# Substitutions in a minibinder against a GNAT-family acetyltransferase

The target is a GNAT-family acetyltransferase from Cyanobacteriota.

Target sequence: MAEYLIRQAVPDDISTLSDLDQIARGSPDRRAFIQDAVKNNRAWVVEICDRIIGYGVISHRFFGRSFIDLIYISEPLRSSGYGPKLLAFLEGQSQSNDLFTSTNESNSHMQHVLEKLGYERSGVIHNLDPGDPEIVYIKRSMRA

Starting minibinder sequence: MTQKEISEGVKALHAYLSDPKSTVDNKQFAEQLEFLAYVAKNGSKESKAIADRAKDLLFAKVNQ

This is the structural model for those sequences.
Amino acid sequence: MAEYLIRQAVPDDISTLSDLDQIARGSPDRRAFIQDAVKNNRAWVVEICDRIIGYGVISHRFFGRSFIDLIYISEPLRSSGYGPKLLAFLEGQSQSNDLFTSTNESNSHMQHVLEKLGYERSGVIHNLDPGDPEIVYIKRSMRA
Amino acid sequence: MTQKEISEGVKALHAYLSDPKSTVDNKQFAEQLEFLAYVAKNGSKESKAIADRAKDLLFAKVNQ
Repeated sequence: MAEYLIRQAVPDDISTLSDLDQIARGSPDRRAFIQDAVKNNRAWVVEICDRIIGYGVISHRFFGRSFIDLIYISEPLRSSGYGPKLLAFLEGQSQSNDLFTSTNESNSHMQHVLEKLGYERSGVIHNLDPGDPEIVYIKRSMRA
Repeated sequence: MTQKEISEGVKALHAYLSDPKSTVDNKQFAEQLEFLAYVAKNGSKESKAIADRAKDLLFAKVNQ
């Protein structure tokens, strides 16, 4: 794993993030999500050699609690450990003792990562993606 | 890695990436980026400069 840096995203990063994120290339809603997250200081980027290779988003409006909305890593680097590092960094940005996130039932890798990091299942949301429920996870005692 | 190994490796990688016919798959991208990051930290001034140019070429190929 190469030496990396995590820093807050700035407006000049929006086009880079929109080009990096495969979903954003085909989704105006995803591009709008990225713009909003950056403009409101909820987005953080991972850099290697001064190049952005991933980003994550944390919000603080999930029933008054923090929620990690998104972890995105460039496809070539997804098995290189940067995702868990970015997740751990975003945990440090929590504004509540109870921190939430979610992943699909089909994403067994992320489920194992979350469980290894001390998250517990907290709920299931059906029908967001029919046949592939969203599993909600909670991690307690996130005091700074 | 010795400074000689770094110098030879980064020059070879730069030459590979400079070839318009060369391609970079996902595994190569990850390995090559990791090496260039290593050179950026541990290389000589010359090797770091070569690594910086190679990095730009690497990212250009992955965006094709």

All structures and effects on binding described here come from computation rather than measurement.

Candidate 1. Due to A40K, the predicted interaction is reinforced relative to the starting design. Ala40, in the binder's second helix, only grazes the target's Cys49. Lysine is longer and positively charged, and it forms a salt bridge with the target's Asp50. Elsewhere on the same helix, the binder's Leu33 gains a packing contact with Cys49. The likely benefit is that an acidic group beyond the reach of alanine now has a partner. A40K is carried forward, and this candidate becomes the reference, meaning the best design so far, on which the next is built and against which it is judged.

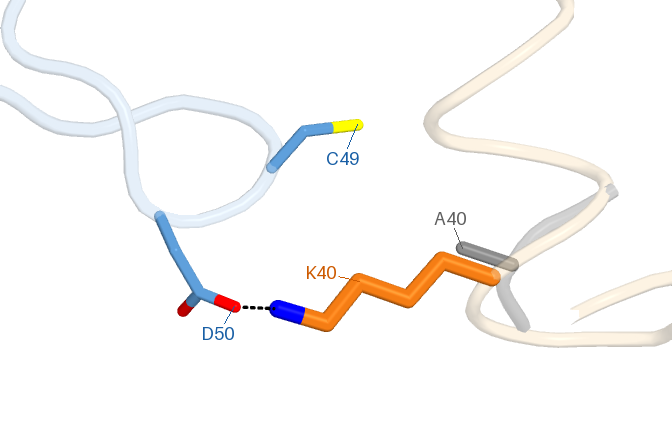
A40K is shown beside target Cys49 and Asp50, with the old side chain in gray, the new one in orange and the target's residues in blue. Dashes in these pictures mark polar contacts in a single prediction; a bond that most other predictions lack is treated as absent in the text.

Candidate 2. The expectation is that E34I greatly weakens binding. Glu34, also in the binder's second helix, lies against Met1 and Ala2 at the start of the target chain. Isoleucine keeps the contact with Ala2 but loses Met1. A branched, nonpolar side chain may lack the reach or the hydrogen-bonding ability that suits this spot, although so small a change in contacts does not fully explain so large a drop. The reference keeps Glu34.

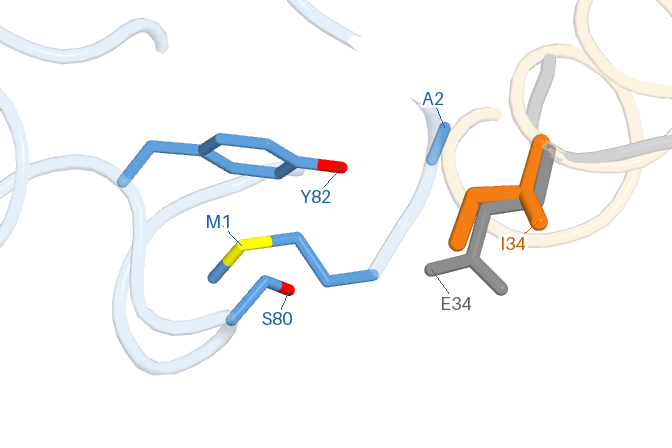
E34I is shown with target Met1, Ala2, Ser80 and Tyr82.

Candidate 3. In the N26K+K41N variant, the modelled interaction with the target is much weaker. Both positions belong to the binder's second helix. In the reference, Asn26 rests on the target's Pro76, while Lys41 lies against the target's Glu3 and forms a salt bridge with it. The variant cannot be placed reliably on the target, so its contacts are unknown. Asparagine has no charge to offer Glu3, and a long lysine may fit poorly beside the proline, but either change could be responsible. Neither is kept.

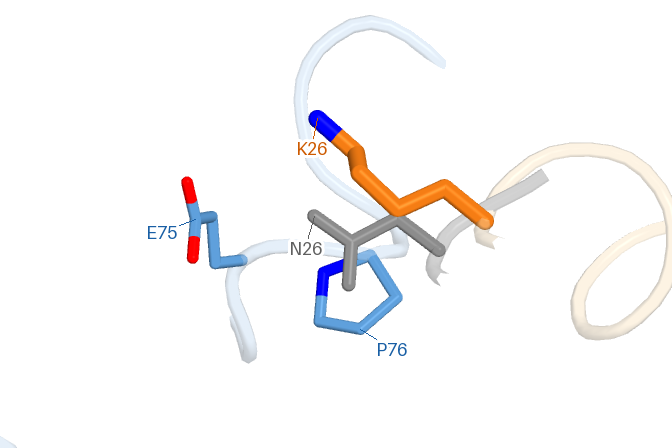
N26K is shown near target Glu75 and Pro76.

Candidate 4. Incorporating A37Y+K40I is predicted to reduce affinity sharply. Ala37, in the binder's second helix, sits just within reach of the target's Ala2, Ile48 and Cys49, and Lys40 pairs with the target's Asp50. No dependable bound structure emerges for the variant. On chemical grounds, isoleucine cannot maintain the salt bridge, and a tyrosine ring may be too bulky for the space around Ala37. This pair of substitutions does not separate the two explanations. The reference is unchanged.

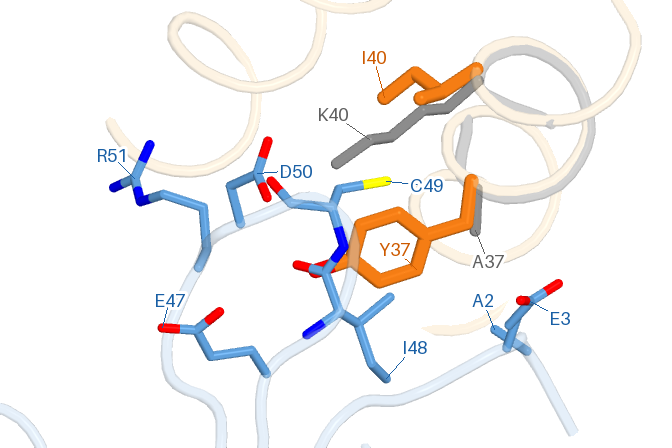
A37Y+K40I is laid onto the earlier design's pose, among target residues including Ala2, Glu3, Ile48, Cys49 and Asp50.

Candidate 5. The D56R+F59Y substitutions greatly reduce computed affinity for the target. Here we move to the binder's third helix, where Asp56 forms a salt bridge with the target's Arg51, and Phe59 lies across Arg51 and Ile53 on a target strand. The variant's position on the target is too uncertain for new contacts to be assigned. Arginine at 56 would put like charges together, and tyrosine at 59 adds a hydroxyl that would need water or a hydrogen-bond partner. Either could be costly, and both are set aside.

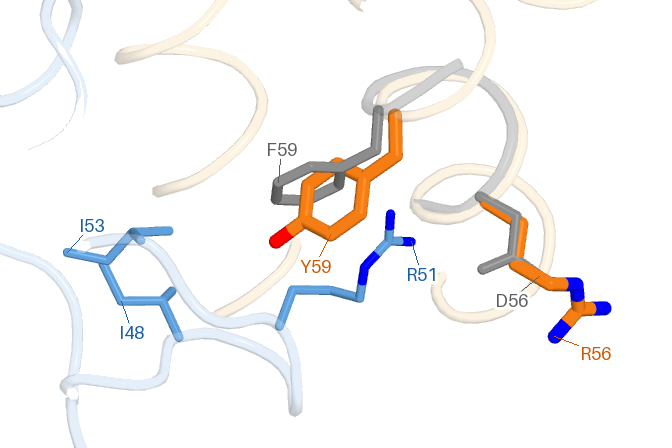
D56R+F59Y is laid onto the earlier design's pose, with target Ile48, Arg51 and Ile53.

Candidate 6. Our model suggests that Q32D+A49K has little effect on recognition of the target. The binder's Gln32, in the second helix, and its Ala49, in the third, make no lasting contact with the target, and the same is true of their replacements. Both substitutions introduce a charge, which is presumably tolerated because neither side chain takes part in the interface. Belonging to a helix that meets the target does not by itself make a residue a contact. The reference still carries A40K alone.

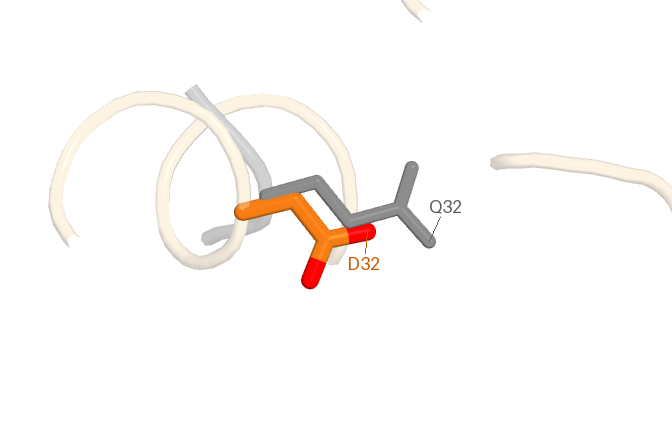
Q32D is shown with no target residue close enough to be drawn.

Candidate 7. Due to F29L, the predicted interaction is severely undermined. Phe29, in the binder's second helix, packs against Pro76 and Leu77 in a helix of the target. With leucine there, the model finds no trustworthy binding arrangement. The exchange looks conservative because both residues are hydrophobic, but leucine is smaller and lacks the flat aromatic face that often sits well on a proline ring. We infer that size and shape matter here as well as hydrophobicity. Phe29 stays.

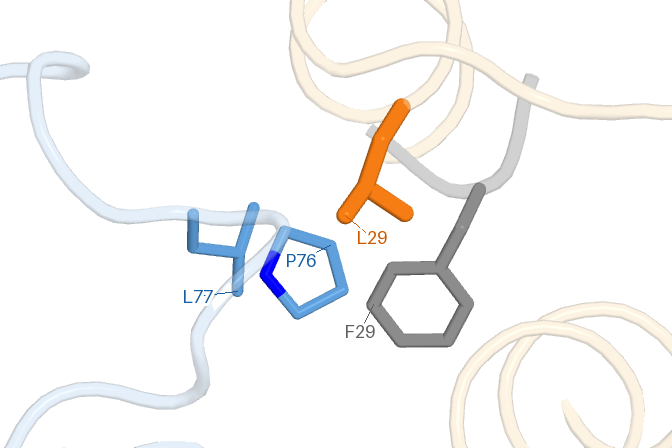
F29L is shown with target Pro76 and Leu77.

Candidate 8. The expectation is that K55V greatly strengthens binding. Lys55, in the binder's third helix, packs against the target's Cys49 and Arg51 and makes a hydrogen bond to the backbone of Cys49. Valine gives up that bond and keeps the packing, so the contacts alone do not explain the gain. One possibility is that lysine pays more for shedding water and sitting near the positive Arg51 than its hydrogen bond returns. A compact, neutral side chain would avoid those costs. The reference now carries A40K+K55V.

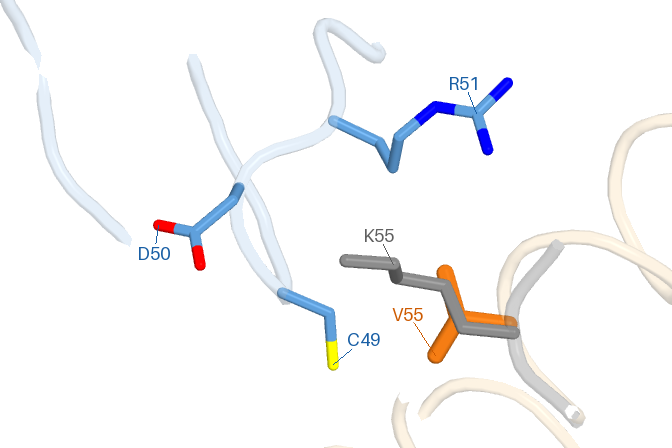
K55V is shown beside target Cys49, Asp50 and Arg51.

Candidate 9. In the N63E variant, the modelled interaction with the target is preserved at about the same strength. Asn63, near the binder's C-terminus in the third helix, has no persistent target contact, whereas glutamate forms a salt bridge with the target's Arg51. Salt bridges exposed to water often contribute little, and this arginine already has a partner in the binder's Asp56, which may be why the new contact brings no clear gain. N63E is not carried forward.

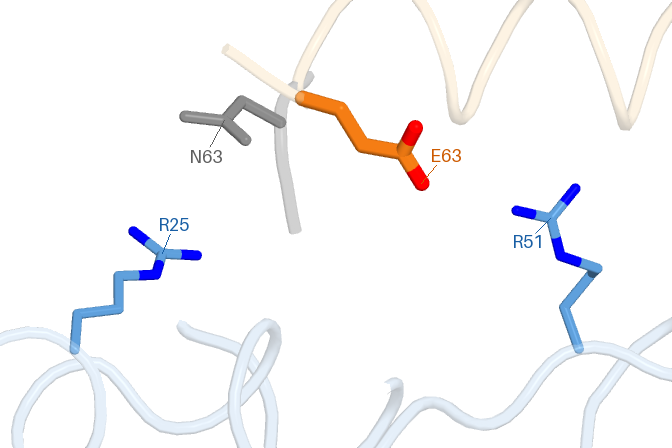
N63E is shown with target Arg25 and Arg51.

Candidate 10. Incorporating E34H+K40R is predicted to boost affinity. In the reference, the binder's Glu34 touches the target's Met1 and Ala2 and makes a hydrogen bond to the Met1 backbone. Histidine keeps Ala2 and trades Met1 for the target's Tyr82, which it engages through both packing and a hydrogen bond, as a polar ring is well able to do. At binder position 40, arginine does what lysine does in the reference, lying against the target's Cys49 and pairing with Asp50. The change in contacts is at position 34, but neither substitution is tested alone, so the gain belongs to the pair. The reference becomes E34H+A40R+K55V, written relative to the start.

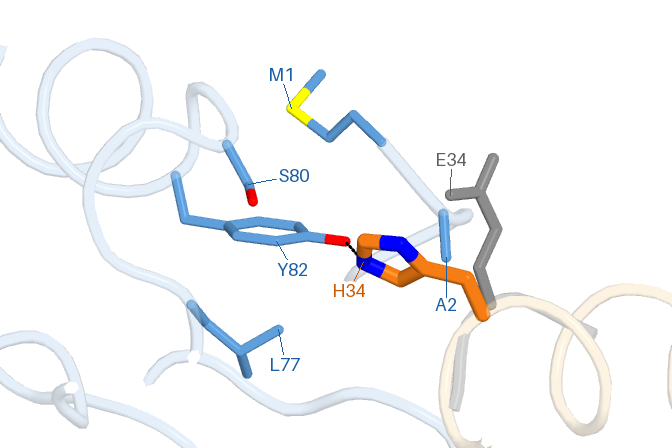
E34H is shown among target Met1, Ala2, Leu77, Ser80 and Tyr82.

Candidate 11. The D56A+F59M substitutions reduce computed affinity for the target. Alanine at binder position 56 loses the salt bridge with the target's Arg51 and only brushes that residue. Methionine at 59 still packs against Arg51 but no longer meets the target's Ile53. The third helix thus gives up both a charge pair and some nonpolar packing on the target strand, and either loss could account for the result. Asp56 and Phe59 are retained.

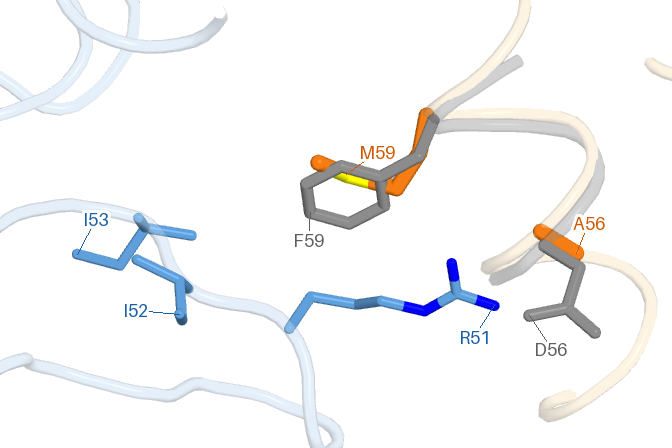
D56A+F59M is shown with target Arg51, Ile52 and Ile53.

Candidate 12. Our model suggests that F59A strongly hinders recognition of the target. Alanine stays in contact with the target's Arg51 but cannot reach Ile53. Because nothing else is substituted, this candidate isolates the contribution of the binder's Phe59 ring. Its value probably lies in spanning the arginine side chain and the hydrophobic isoleucine together, a surface that a methyl group cannot cover. The reference stands.

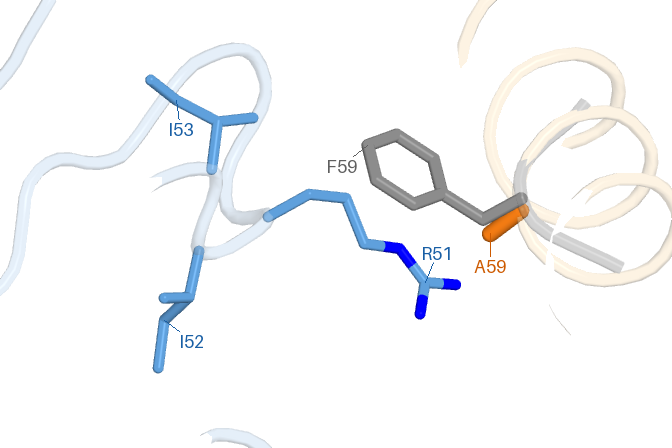
F59A is shown beside target Arg51, Ile52 and Ile53.

Candidate 13. Due to L36D, the predicted interaction is undermined. Leu36, in the binder's second helix, makes only glancing contact with the target's Cys49, and so does aspartate, so the contacts offer no explanation. A negative charge may be unwelcome near the target loop that carries Asp50. Aspartate also favors helices less than leucine does, so the cost could lie within the binder itself. Leu36 is kept.

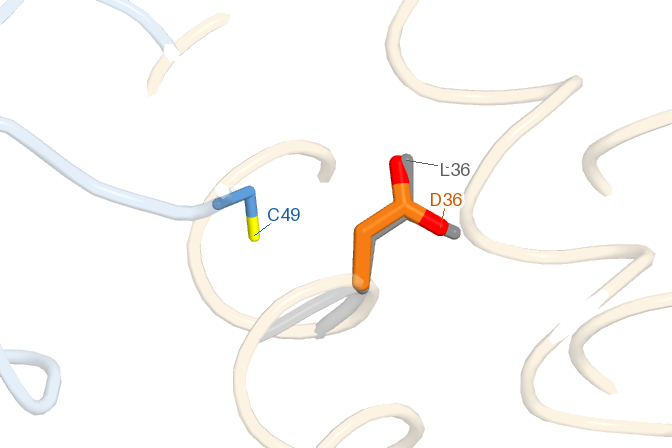
L36D is shown with target Cys49.

Candidate 14. The expectation is that N26V+F59E greatly weakens binding. Valine at binder position 26 rests on the target's Pro76, as asparagine does. Glutamate at 59 replaces the ring's packing against the target's Arg51 and Ile53 with a salt bridge to Arg51. Elsewhere, the binder's His34 gains contact with the target's Leu77, and the binder's Lys41 with the target's Glu3, yet these additions do not compensate. Given F59A, loss of the ring is a plausible cause, though a contribution from N26V cannot be excluded. Neither substitution is adopted.

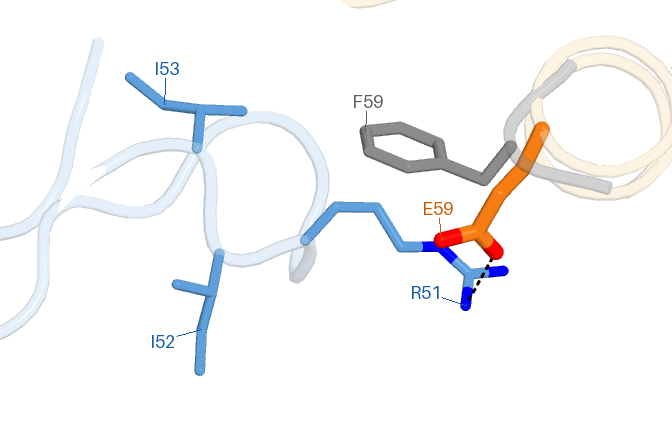
F59E is shown with target Arg51, Ile52 and Ile53.

Candidate 15. In the A37M variant, the modelled interaction with the target is much weaker. The binder's Ala37 lightly touches the target's Ala2, Ile48 and Cys49. Methionine packs against Ala2, Glu3 and Ile48, while the binder's Leu33, one helical turn away, loses its contact with Cys49. The larger side chain may act as a wedge, making contacts of its own while disturbing the fit around it. That reading also agrees with candidate 4, which includes a tyrosine here. Ala37 remains.

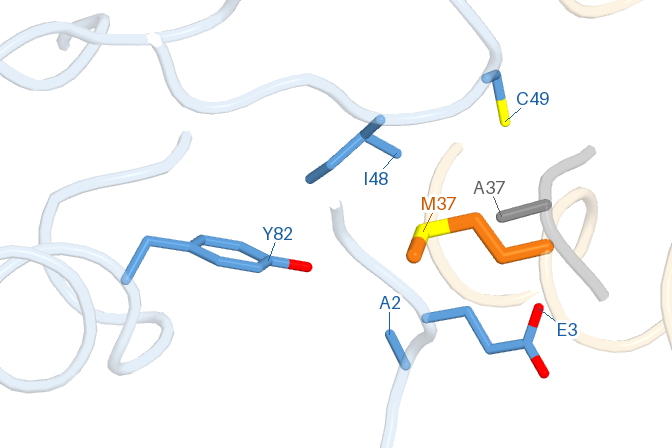
A37M is shown among target Ala2, Glu3, Ile48, Cys49 and Tyr82.

Candidate 16. Incorporating K41I+F59H is predicted to reduce affinity sharply. In the current reference, the binder's Lys41 only skims the target's Glu3. Isoleucine packs against that residue but offers no complementary charge. Histidine at binder position 59 keeps the target's Arg51 and loses Ile53, and the binder's Leu33 again parts from the target's Cys49. A smaller, more polar ring may be a poor stand-in for phenylalanine, although its effect cannot be separated from that of K41I. The reference is retained.

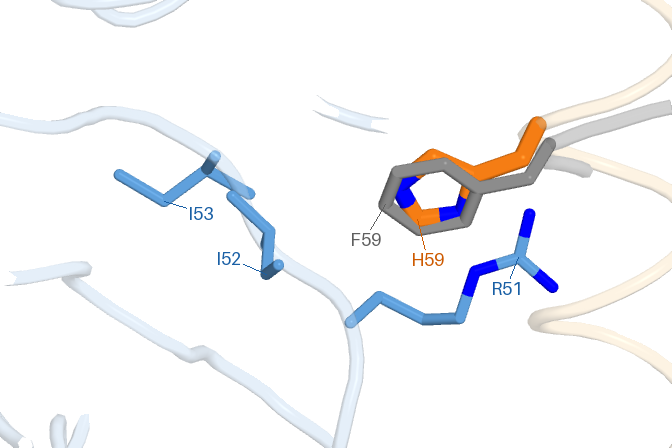
F59H is shown near target Arg51, Ile52 and Ile53.

Candidate 17. The R40Y substitution reduces computed affinity for the target. Tyrosine at binder position 40 preserves the packing against the target's Cys49 but loses the salt bridge with Asp50. Taken with candidate 1, where lysine outperforms alanine, this suggests that the position benefits from a positive charge and that bulk cannot fully replace it. Arg40 stays.

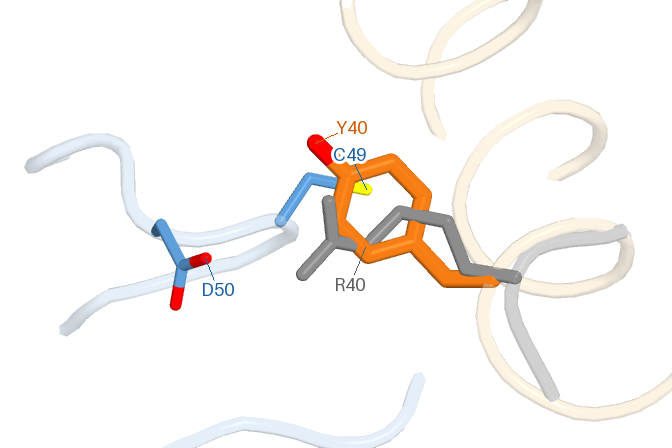
R40Y is shown with target Cys49 and Asp50.

The best design overall is candidate 10, which differs from the start by E34H+A40R+K55V. It ranks far above the starting design in predicted binding, and its interface is modelled with confidence.

Final minibinder sequence: MTQKEISEGVKALHAYLSDPKSTVDNKQFAEQLHFLAYVRKNGSKESKAIADRAVDLLFAKVNQ

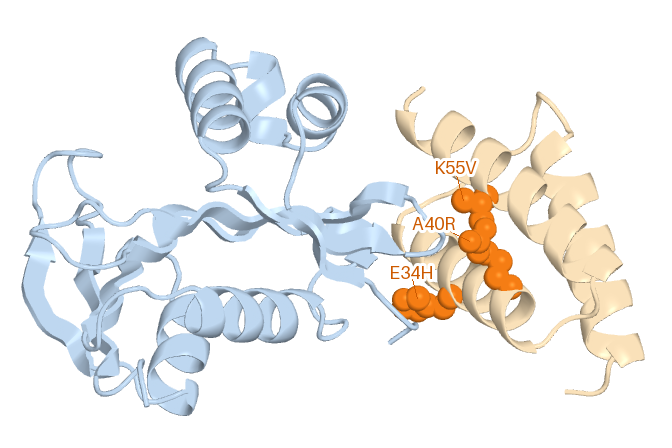
The whole final complex is shown with the target in pale blue, the binder in pale orange and the side chains that differ from the start as orange spheres.

The predictions favor a binder that brings hydrophobic packing from its second and third helices to this target. Phenylalanine is preferred at binder position 29, against target Pro76 and Leu77, and at position 59, across target Arg51 and Ile53. The binder's Leu33 lies against target Ile48, Cys49 and Leu77, and its Asn26 against Pro76, although the first is never varied and the second never alone. Beside target Cys49, the predictions favor a small alanine at binder position 37 and a compact, neutral valine at 55.

Among the polar contacts, they favor a long, positive side chain at binder position 40 to pair with target Asp50. The best design also has histidine at 34, hydrogen-bonded to target Tyr82, and aspartate at 56, paired with target Arg51, though the support for both comes from paired substitutions. The changes to avoid are replacing either phenylalanine, adding bulk at 37, removing the charge at 40, and placing isoleucine at 34 or aspartate at 36. An extra salt bridge to target Arg51 brings no clear predicted benefit and does not appear to make up for lost aromatic packing.